The surface that this nanobody covered on a cyclic nucleotide-binding domain protein from Leptospira borgpetersenii combined a helical face, a patch of nonpolar strand residues and the neighbouring loops.

Target sequence: MNEIRDSNSWKALAESRHFRGLTSHQITQLELIMTLHKVNAGSILVKEKEFYGDAYIIRSGKVNVYQEGNLLAELTDGDFVGEIYNISKSFVSNYTFQAEIDTELYSIQQNDLIDYVKKNPGVYMRMNTVYS

Starting nanobody: QVQLQESGGGLVQAGGSLRLSCAASGTILSINDIGWYRQAPGKQREWVAGILYIGVTDYADFVKGRFTISRDNAKNTVFLQMNSLKPEDTAVYYCNRLVLGAGFIPGPWGKGTQVTVSS

A model of the two together, with the target as the first chain:
């Protein structure tokens, strides 16, 4: 029951520009490794100079990105929270990611993400699109 | 700081081949995940092919079977072999390192290398 409700929300989000080019199978397989979390405004999701384990995708809300107290970016629905260099290697964050408003996140454990990317390297590469 | 330089583009007739090069200084490409991207005028940049540092490769559907990505560690260079080229492959081609989740920080993009495929 809960997976069906969340699956519909994820599928709608996965049709956005953030996930353009993923097949239906790739979208479904990513959903299977996700857990929904809710955080309050002001929550620190990832703190600069600290290790973190999970990757996050914003289901709904807003997350600010800071470095040394300076606001660098504002992330919203579909954006990835955190950064992973060389998918198989770690992982000390260069930035602080903080929820600006009450925010719902899809959380993915690092080992599950690594396994998924090894099977679906194109997804990793597409989700890593840099806006010009 | 990674510095990547694209080369190997040119004008070619449909059905022809080109090999693009992504050469690095200041880092070792054999320990980085690398992607090729392309951008036609008025369109968004799109992913074409990638090679993970562990050697796993993948391709966008529109180039699968025609393009091959490879790495030469001795030359610190990643290549894109492009066969059976079509006019719709016309674009500026770019290479860059992959960092999952870094979409909020525009990576430095090179000038790219122009590929033009005539009918």
């Amino acid at each position: 029951m809960n997976e069906i409700r969340d699956s519909n929300s994820w599928k709608a989000l996965a049709e956005s520009r953030h996930f353009r080019g993923l097949t239906s199978h790739q979208i479904t397989q990513l959903e299977l490794i996700m857990t929904l979390h809710k955080v309050n405004a002001g929550s620190i999701l990832v703190k600069e100079k600290e290790f973190y384990g999970d990757a996050y995708i914003i289901r709904s809300g807003k997350v600010n990105v800071y470095q040394e107290g300076n606001l660098l970016a504002e992330l919203t629905d579909g954006d990835f929270v955190g950064e992973i260099y060389n998918i198989s290697k770690s992982f000390v964050s260069n930035y602080t990611f903080q929820a600006e408003i009450d925010t719902e996140l899809y959380s993915i454990q690092q080992n599950d993400l690594i396994d998924y990317v090894k099977k679906n390297p194109g997804v990793y590469m597409r989700m890593n699109t840099v806006y010009s | 700081q990674v510095q990547l330089q694209e080369s190997g583009g040119g004008l070619v007739q449909a059905g022809g081949s080109l090999r693009l090069s992504c050469a690095a200084s200041g880092t070792i490409l054999s320990i980085n995940d690398i992607g090729w991207y392309r951008q036609a005028p008025g369109k968004q940049r799109e992913w074409v092919a990638g090679i993970l540092y562990i050697g796993v490769t993948d391709y966008a559907d529109f180039v699968k079977g025609r393009f091959t990505i490879s790495r030469d560690n001795a030359k610190n260079t990643v290549f894109l072999q492009m066969n059976s080229l079509k006019p719709e492959d016309t674009a500026v081609y770019y290479c860059n390192r992959l960092v999952l989740g870094a979409g909020f920080i525009p990576g430095p993009w090179g000038k790219g290398t122009q590929v033009t495929v005539s009918s």

Residues are numbered sequentially along each chain, not by an antibody scheme. All structures and outcomes here were computed predictions, plausible but never checked by measurement.

At the outset, the binder's CDR2 lay on the helical face and reached the loop around target Asn86, which CDR1 also touched. CDR3 stretched from target Tyr124 to the strands. Each candidate was made from the working design, the best so far, and compared with it.

When leucine 52 was changed to proline and phenylalanine 104 to lysine, predicted recognition of the target deteriorated. In CDR2, Leu52 had rested on target Tyr124 and Met125, while Phe104 in CDR3 had covered target Val65, Ala73, Leu75, Tyr95 and Phe97. The candidate could not be placed reliably. A constrained backbone or a charge on a nonpolar patch could each have been responsible.

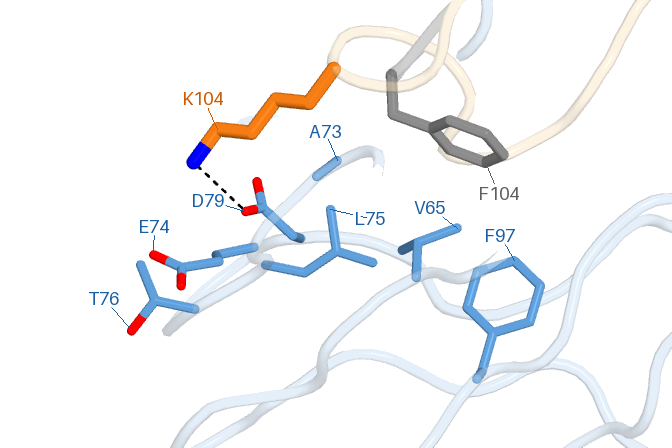
Phenylalanine 104 to lysine near target Val65, Leu75 and Phe97, with the old side chain gray, the new one orange and target residues blue. Dashes in these pictures mark polar contacts in a single prediction; a bond that most other predictions lack is treated as absent in the text.

Grafting aspartate 58 to phenylalanine onto the working design loosened its modelled grip. This CDR2 aspartate had touched target Gly122 and hydrogen-bonded to its backbone. A phenyl ring cannot make that bond, but without a dependable structure the cause remained open.

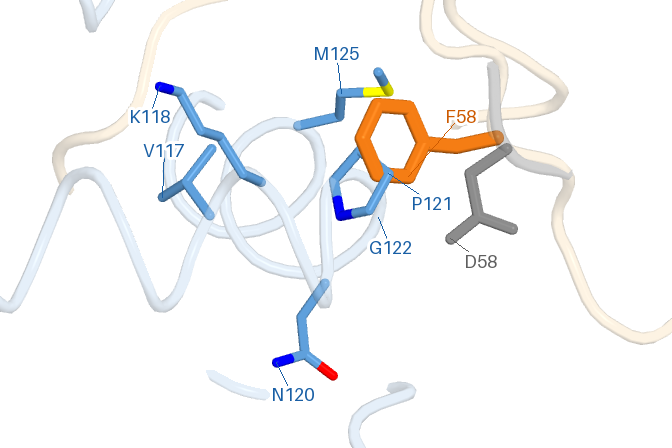
Aspartate 58 to phenylalanine, overlaid on the earlier pose beside target Pro121, Gly122 and Met125.

With asparagine 32 to lysine and glycine 103 to asparagine, predicted affinity diminished. Asn32 in CDR1 had only grazed target Asn86, as Gly103 in CDR3 had target Thr129 and Tyr131. Such faint contacts did not explain the loss, and no clear binding mode emerged.

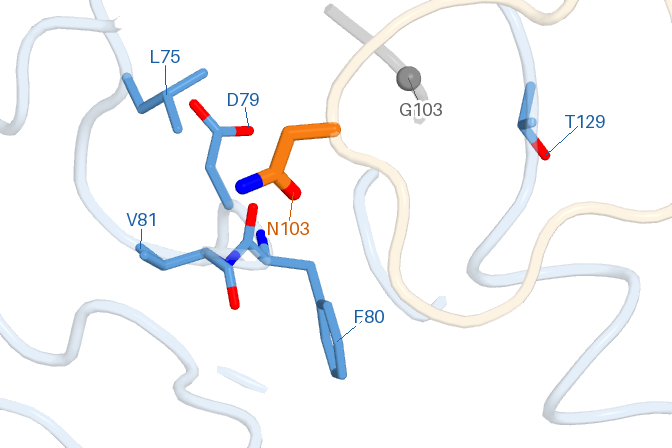
Glycine 103 to asparagine, overlaid on the earlier pose near target Leu75, Phe80 and Thr129.

Once aspartate 33 was changed to serine, computed recognition worsened. This CDR1 aspartate had leaned on target Tyr124 and hydrogen-bonded to it. The new arrangement was uncertain, but a shorter, uncharged serine may have been a poorer partner for the tyrosine hydroxyl.

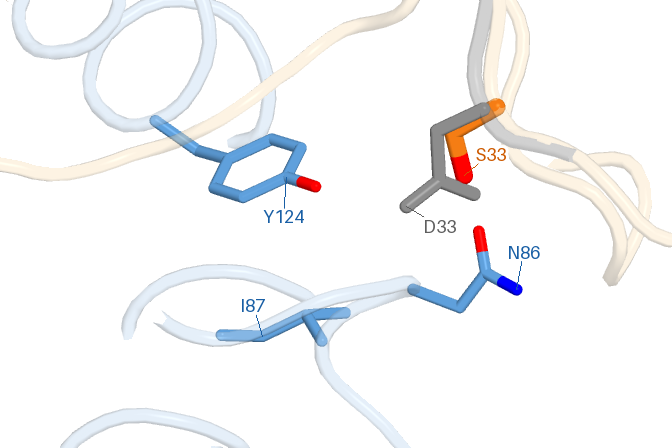
Aspartate 33 to serine, overlaid on the earlier pose beside target Asn86, Ile87 and Tyr124.

Introducing tyrosine 53 to phenylalanine weakened the predicted hold. Tyr53 in CDR2 had lain against target Asn86, Ser88 and Lys89. No trustworthy complex resulted, but since only a hydroxyl was removed, this polar loop seemed to prefer the more polar ring.

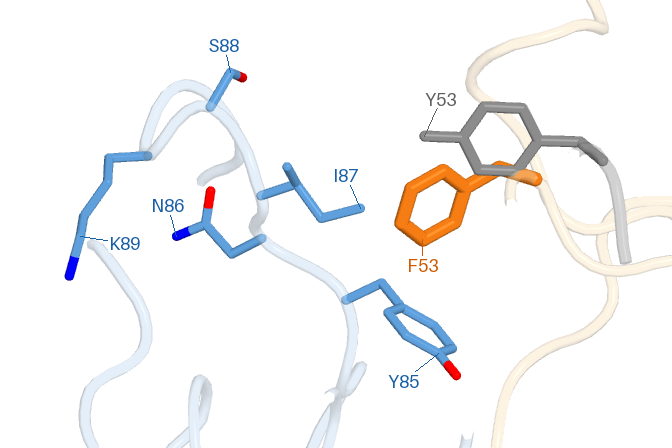
Tyrosine 53 to phenylalanine beside target Asn86, Ser88 and Lys89.

For leucine 98 to tyrosine with isoleucine 105 to tyrosine, expected affinity fell. Within CDR3, Leu98 had nestled against target Tyr124, Met125 and Asn128, and Ile105 against target Tyr95. Either larger ring might have crowded its site, although the new contacts could not be established.

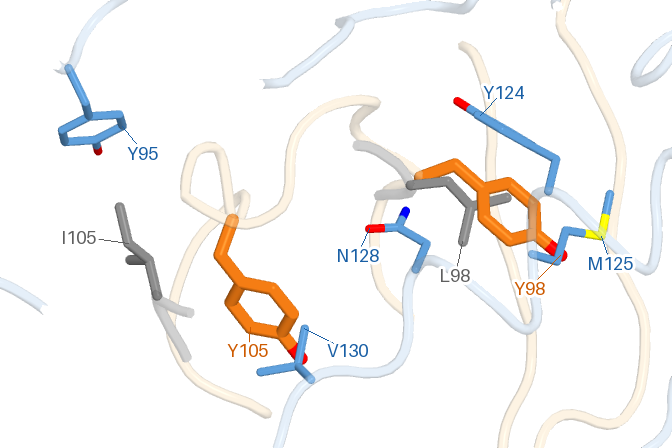
Leucine 98 and isoleucine 105 to tyrosine, overlaid on the earlier pose near target Tyr95, Tyr124 and Met125.

When valine 99 became proline and glycine 103 became alanine, modelled recognition declined. Val99 in CDR3 had touched target Tyr85 and hydrogen-bonded through its backbone to target Asn128. Proline lacks an amide hydrogen and could have disturbed this arrangement, but the pose was unresolved and the methyl added at binder position 103 could also have mattered.

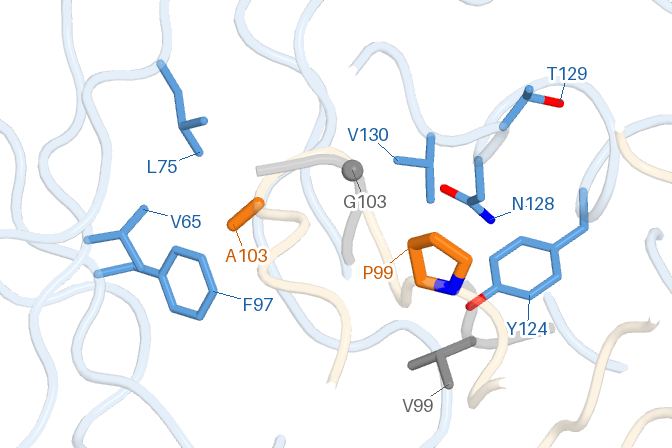
Valine 99 to proline and glycine 103 to alanine near target Leu75, Asn128 and Thr129.

Adding leucine 52 to isoleucine and glycine 103 to arginine slackened the computed grip. Isoleucine moved the branch point of a side chain that had fitted against target Tyr124 and Met125, while arginine brought bulk and charge to a site of little contact. With no credible placement, neither could be singled out.

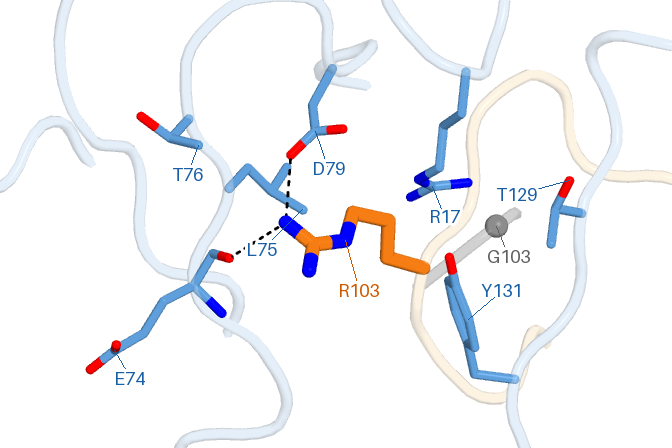
Glycine 103 to arginine near target Arg17, Asp79, Thr129 and Tyr131.

With aspartate 33 to serine and valine 99 to alanine, predicted affinity dropped. The binder gave up the carboxylate that had bonded to target Tyr124 and some of the bulk facing target Tyr85, and its position became doubtful. Serine had already been unfavorable alone, so the alanine's effect was unknown.

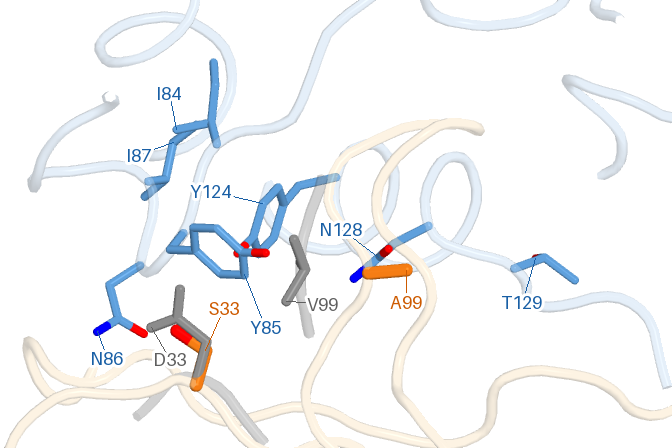
Aspartate 33 to serine and valine 99 to alanine, overlaid on the earlier pose near target Tyr85 and Tyr124.

After valine 56 was changed to leucine and leucine 100 to tyrosine, predicted recognition suffered. Val56 in CDR2 had met target Pro121. Leu100 in CDR3 had sat among target Phe80, Ile84, Tyr124 and Met127, its backbone hydrogen-bonded to that of Ile84. Tyrosine may have overfilled this pocket, though the paired mutation and an unsettled pose left that unproven. The starting nanobody remained the working design.

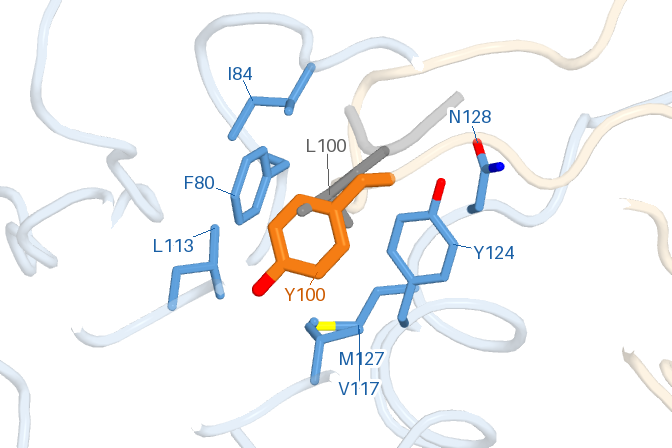
Leucine 100 to tyrosine, overlaid on the earlier pose among target Phe80, Ile84, Tyr124 and Met127.

Grafting on isoleucine 31 to tyrosine and isoleucine 105 to leucine improved the modelled grip, and both were carried forward. Tyr31 in CDR1 kept the backbone hydrogen bond to target Asn86 and also reached target Lys89, whereas Leu105 eased away from target Tyr95. New backbone bonds joined binder Asp33 to target Tyr85 and binder Ala102 to target Gly82, although Asp33 lost its packing against target Tyr124, and binder Phe104 left target Phe97. Better backbone pairing may have outweighed those losses, but neither mutation could be credited alone.

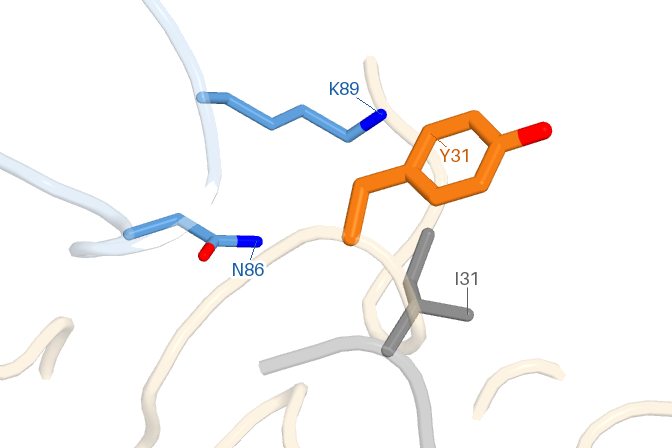
Isoleucine 31 to tyrosine beside target Asn86 and Lys89.

When alanine 102 was changed to proline and proline 106 to glycine, computed recognition improved, and this CDR3 pair joined the working design. Pro102 lacked alanine's backbone bond to target Gly82, but kept contact with target Leu75 and added Phe97. Gly106 brushed target Thr129 and Val130, where proline had made no lasting contact. Binder Val99 gained backbone hydrogen bonds with target Thr129, while binder Leu100 lost one to target Asn128. Redistributing the loop's stiffness perhaps let it follow the surface more closely.

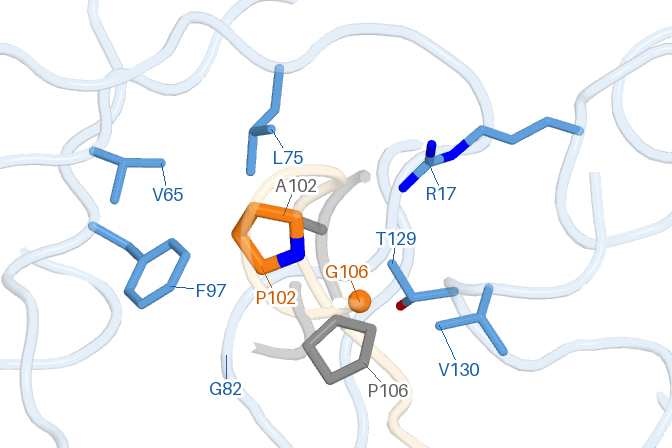
Alanine 102 to proline and proline 106 to glycine near target Leu75, Phe97, Thr129 and Val130.

With glycine 103 to serine, predicted affinity stayed about the same, and the working design was unchanged. Like glycine, serine only skimmed target Arg17 and Thr129. A new contact between binder framework Tyr37 and target Tyr131 brought no evident benefit.

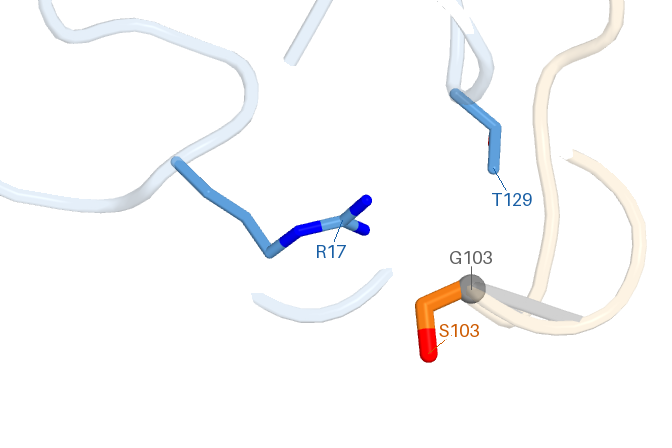
Glycine 103 to serine beside target Arg17 and Thr129.

When aspartate 58 was changed to phenylalanine in this working design, predicted recognition improved greatly, and the mutation was kept. The aspartate had by now lain against target Pro121 and Met125 as well as Gly122. The ring gave up the contact and hydrogen bond with Gly122 but retained the other two partners, whose nonpolar side chains plausibly suited it better. Binder Tyr37 settled onto target Met125 and bonded to its backbone, while binder Leu52 left Met125 and binder Ile54 left target Ile87 and Lys118. Since the same mutation had harmed the starting design, its value apparently depended on the intervening changes in CDR1 and CDR3.

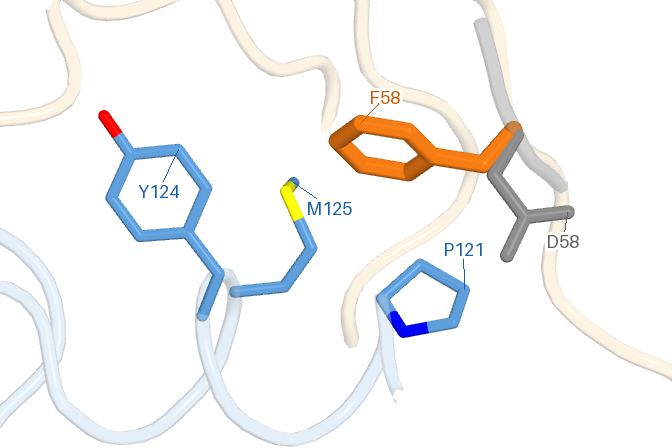
Aspartate 58 to phenylalanine near target Pro121, Tyr124 and Met125, with the old binder overlaid on the new pose.

Introducing asparagine 96 to valine with glycine 103 to serine tightened the modelled hold, and both were retained. At the base of CDR3, Val96 met target Val130 as asparagine had. Ser103 again only skimmed target Arg17 and Thr129, and binder Leu98 lost contact with target Asn128. Serine's earlier neutrality pointed toward the nonpolar pairing of valines as the benefit, although Val96 was never tried alone.

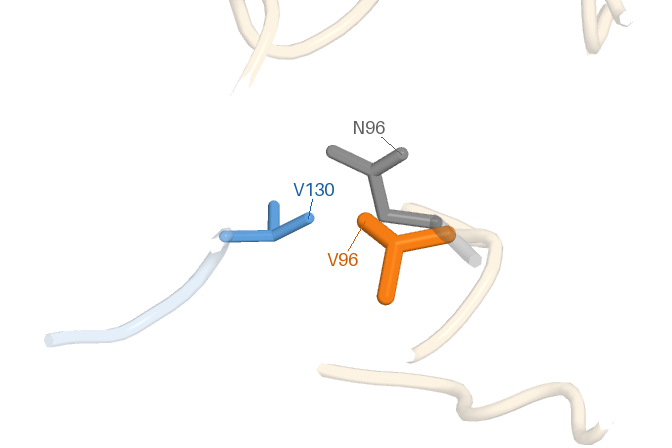
Asparagine 96 to valine beside target Val130.

For leucine 52 to isoleucine with leucine 100 to glutamate, expected affinity fell sharply, and neither was kept. Binder Leu52 had rested on target Ile87 and Tyr124, and binder Leu100 on target Phe80, Tyr124, Met127 and Asn128. Burying a carboxylate in that largely nonpolar pocket was probably costly. However, no reliable structure showed this, and Ile52 had also appeared in an earlier unfavorable pair.

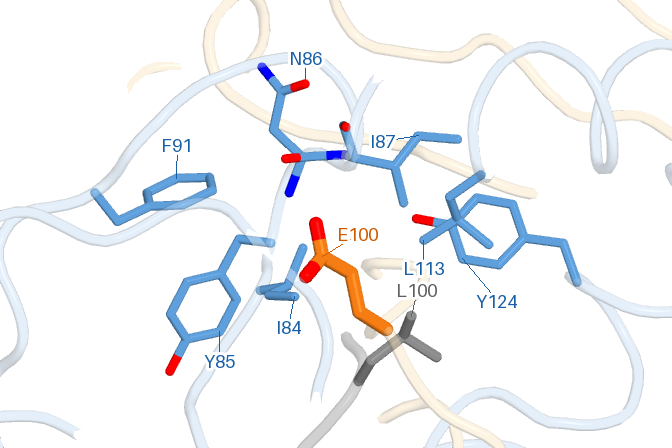
Leucine 100 to glutamate, overlaid on the earlier pose near target Ile84, Leu113 and Tyr124.

The best design overall carried Tyr31, Phe58, Val96, Pro102, Ser103, Leu105 and Gly106, and was predicted to bind far better than the start.

Final nanobody: QVQLQESGGGLVQAGGSLRLSCAASGTILSYNDIGWYRQAPGKQREWVAGILYIGVTFYADFVKGRFTISRDNAKNTVFLQMNSLKPEDTAVYYCVRLVLGPSFLGGPWGKGTQVTVSS

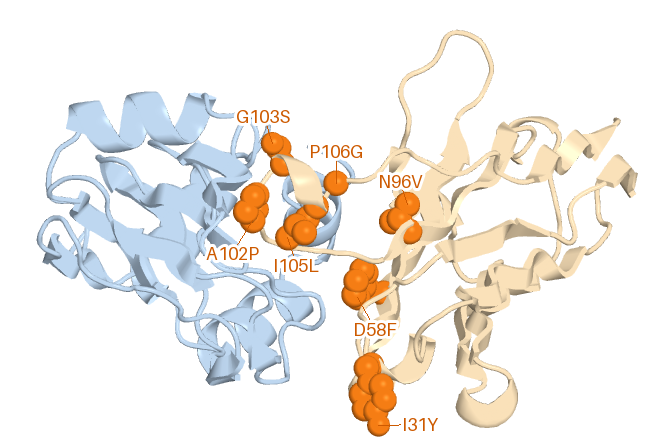
The whole final complex, with the target pale blue, the binder pale orange and side chains that differ from the start as orange spheres.

The predictions favored nonpolar coverage of this target, held in register by backbone hydrogen bonds. On the helical face, binder Trp47 and Phe58 covered target Pro121 and Met125, while leucines at binder positions 52, 98 and 100 surrounded target Tyr124. Binder Pro102 and Phe104 shared the strand patch, and binder Val96 and Trp109 met target Val130. The backbones of binder residues 31, 33, 99 and 100 bonded to target Asn86, Tyr85, Thr129 and Ile84, respectively. Single mutations supported keeping the binder's Asp33 carboxylate and Tyr53 hydroxyl, and a small glycine or serine suited position 103.

The predictions discouraged charge at binder positions 100 and 104, tyrosine at 98, 100 and 105, proline at 52 and 99, and isoleucine at 52, although all these cautions came from paired mutations. They favored phenylalanine at binder position 58 only after other loops had changed, so a side chain rejected in one setting could merit another try in the next.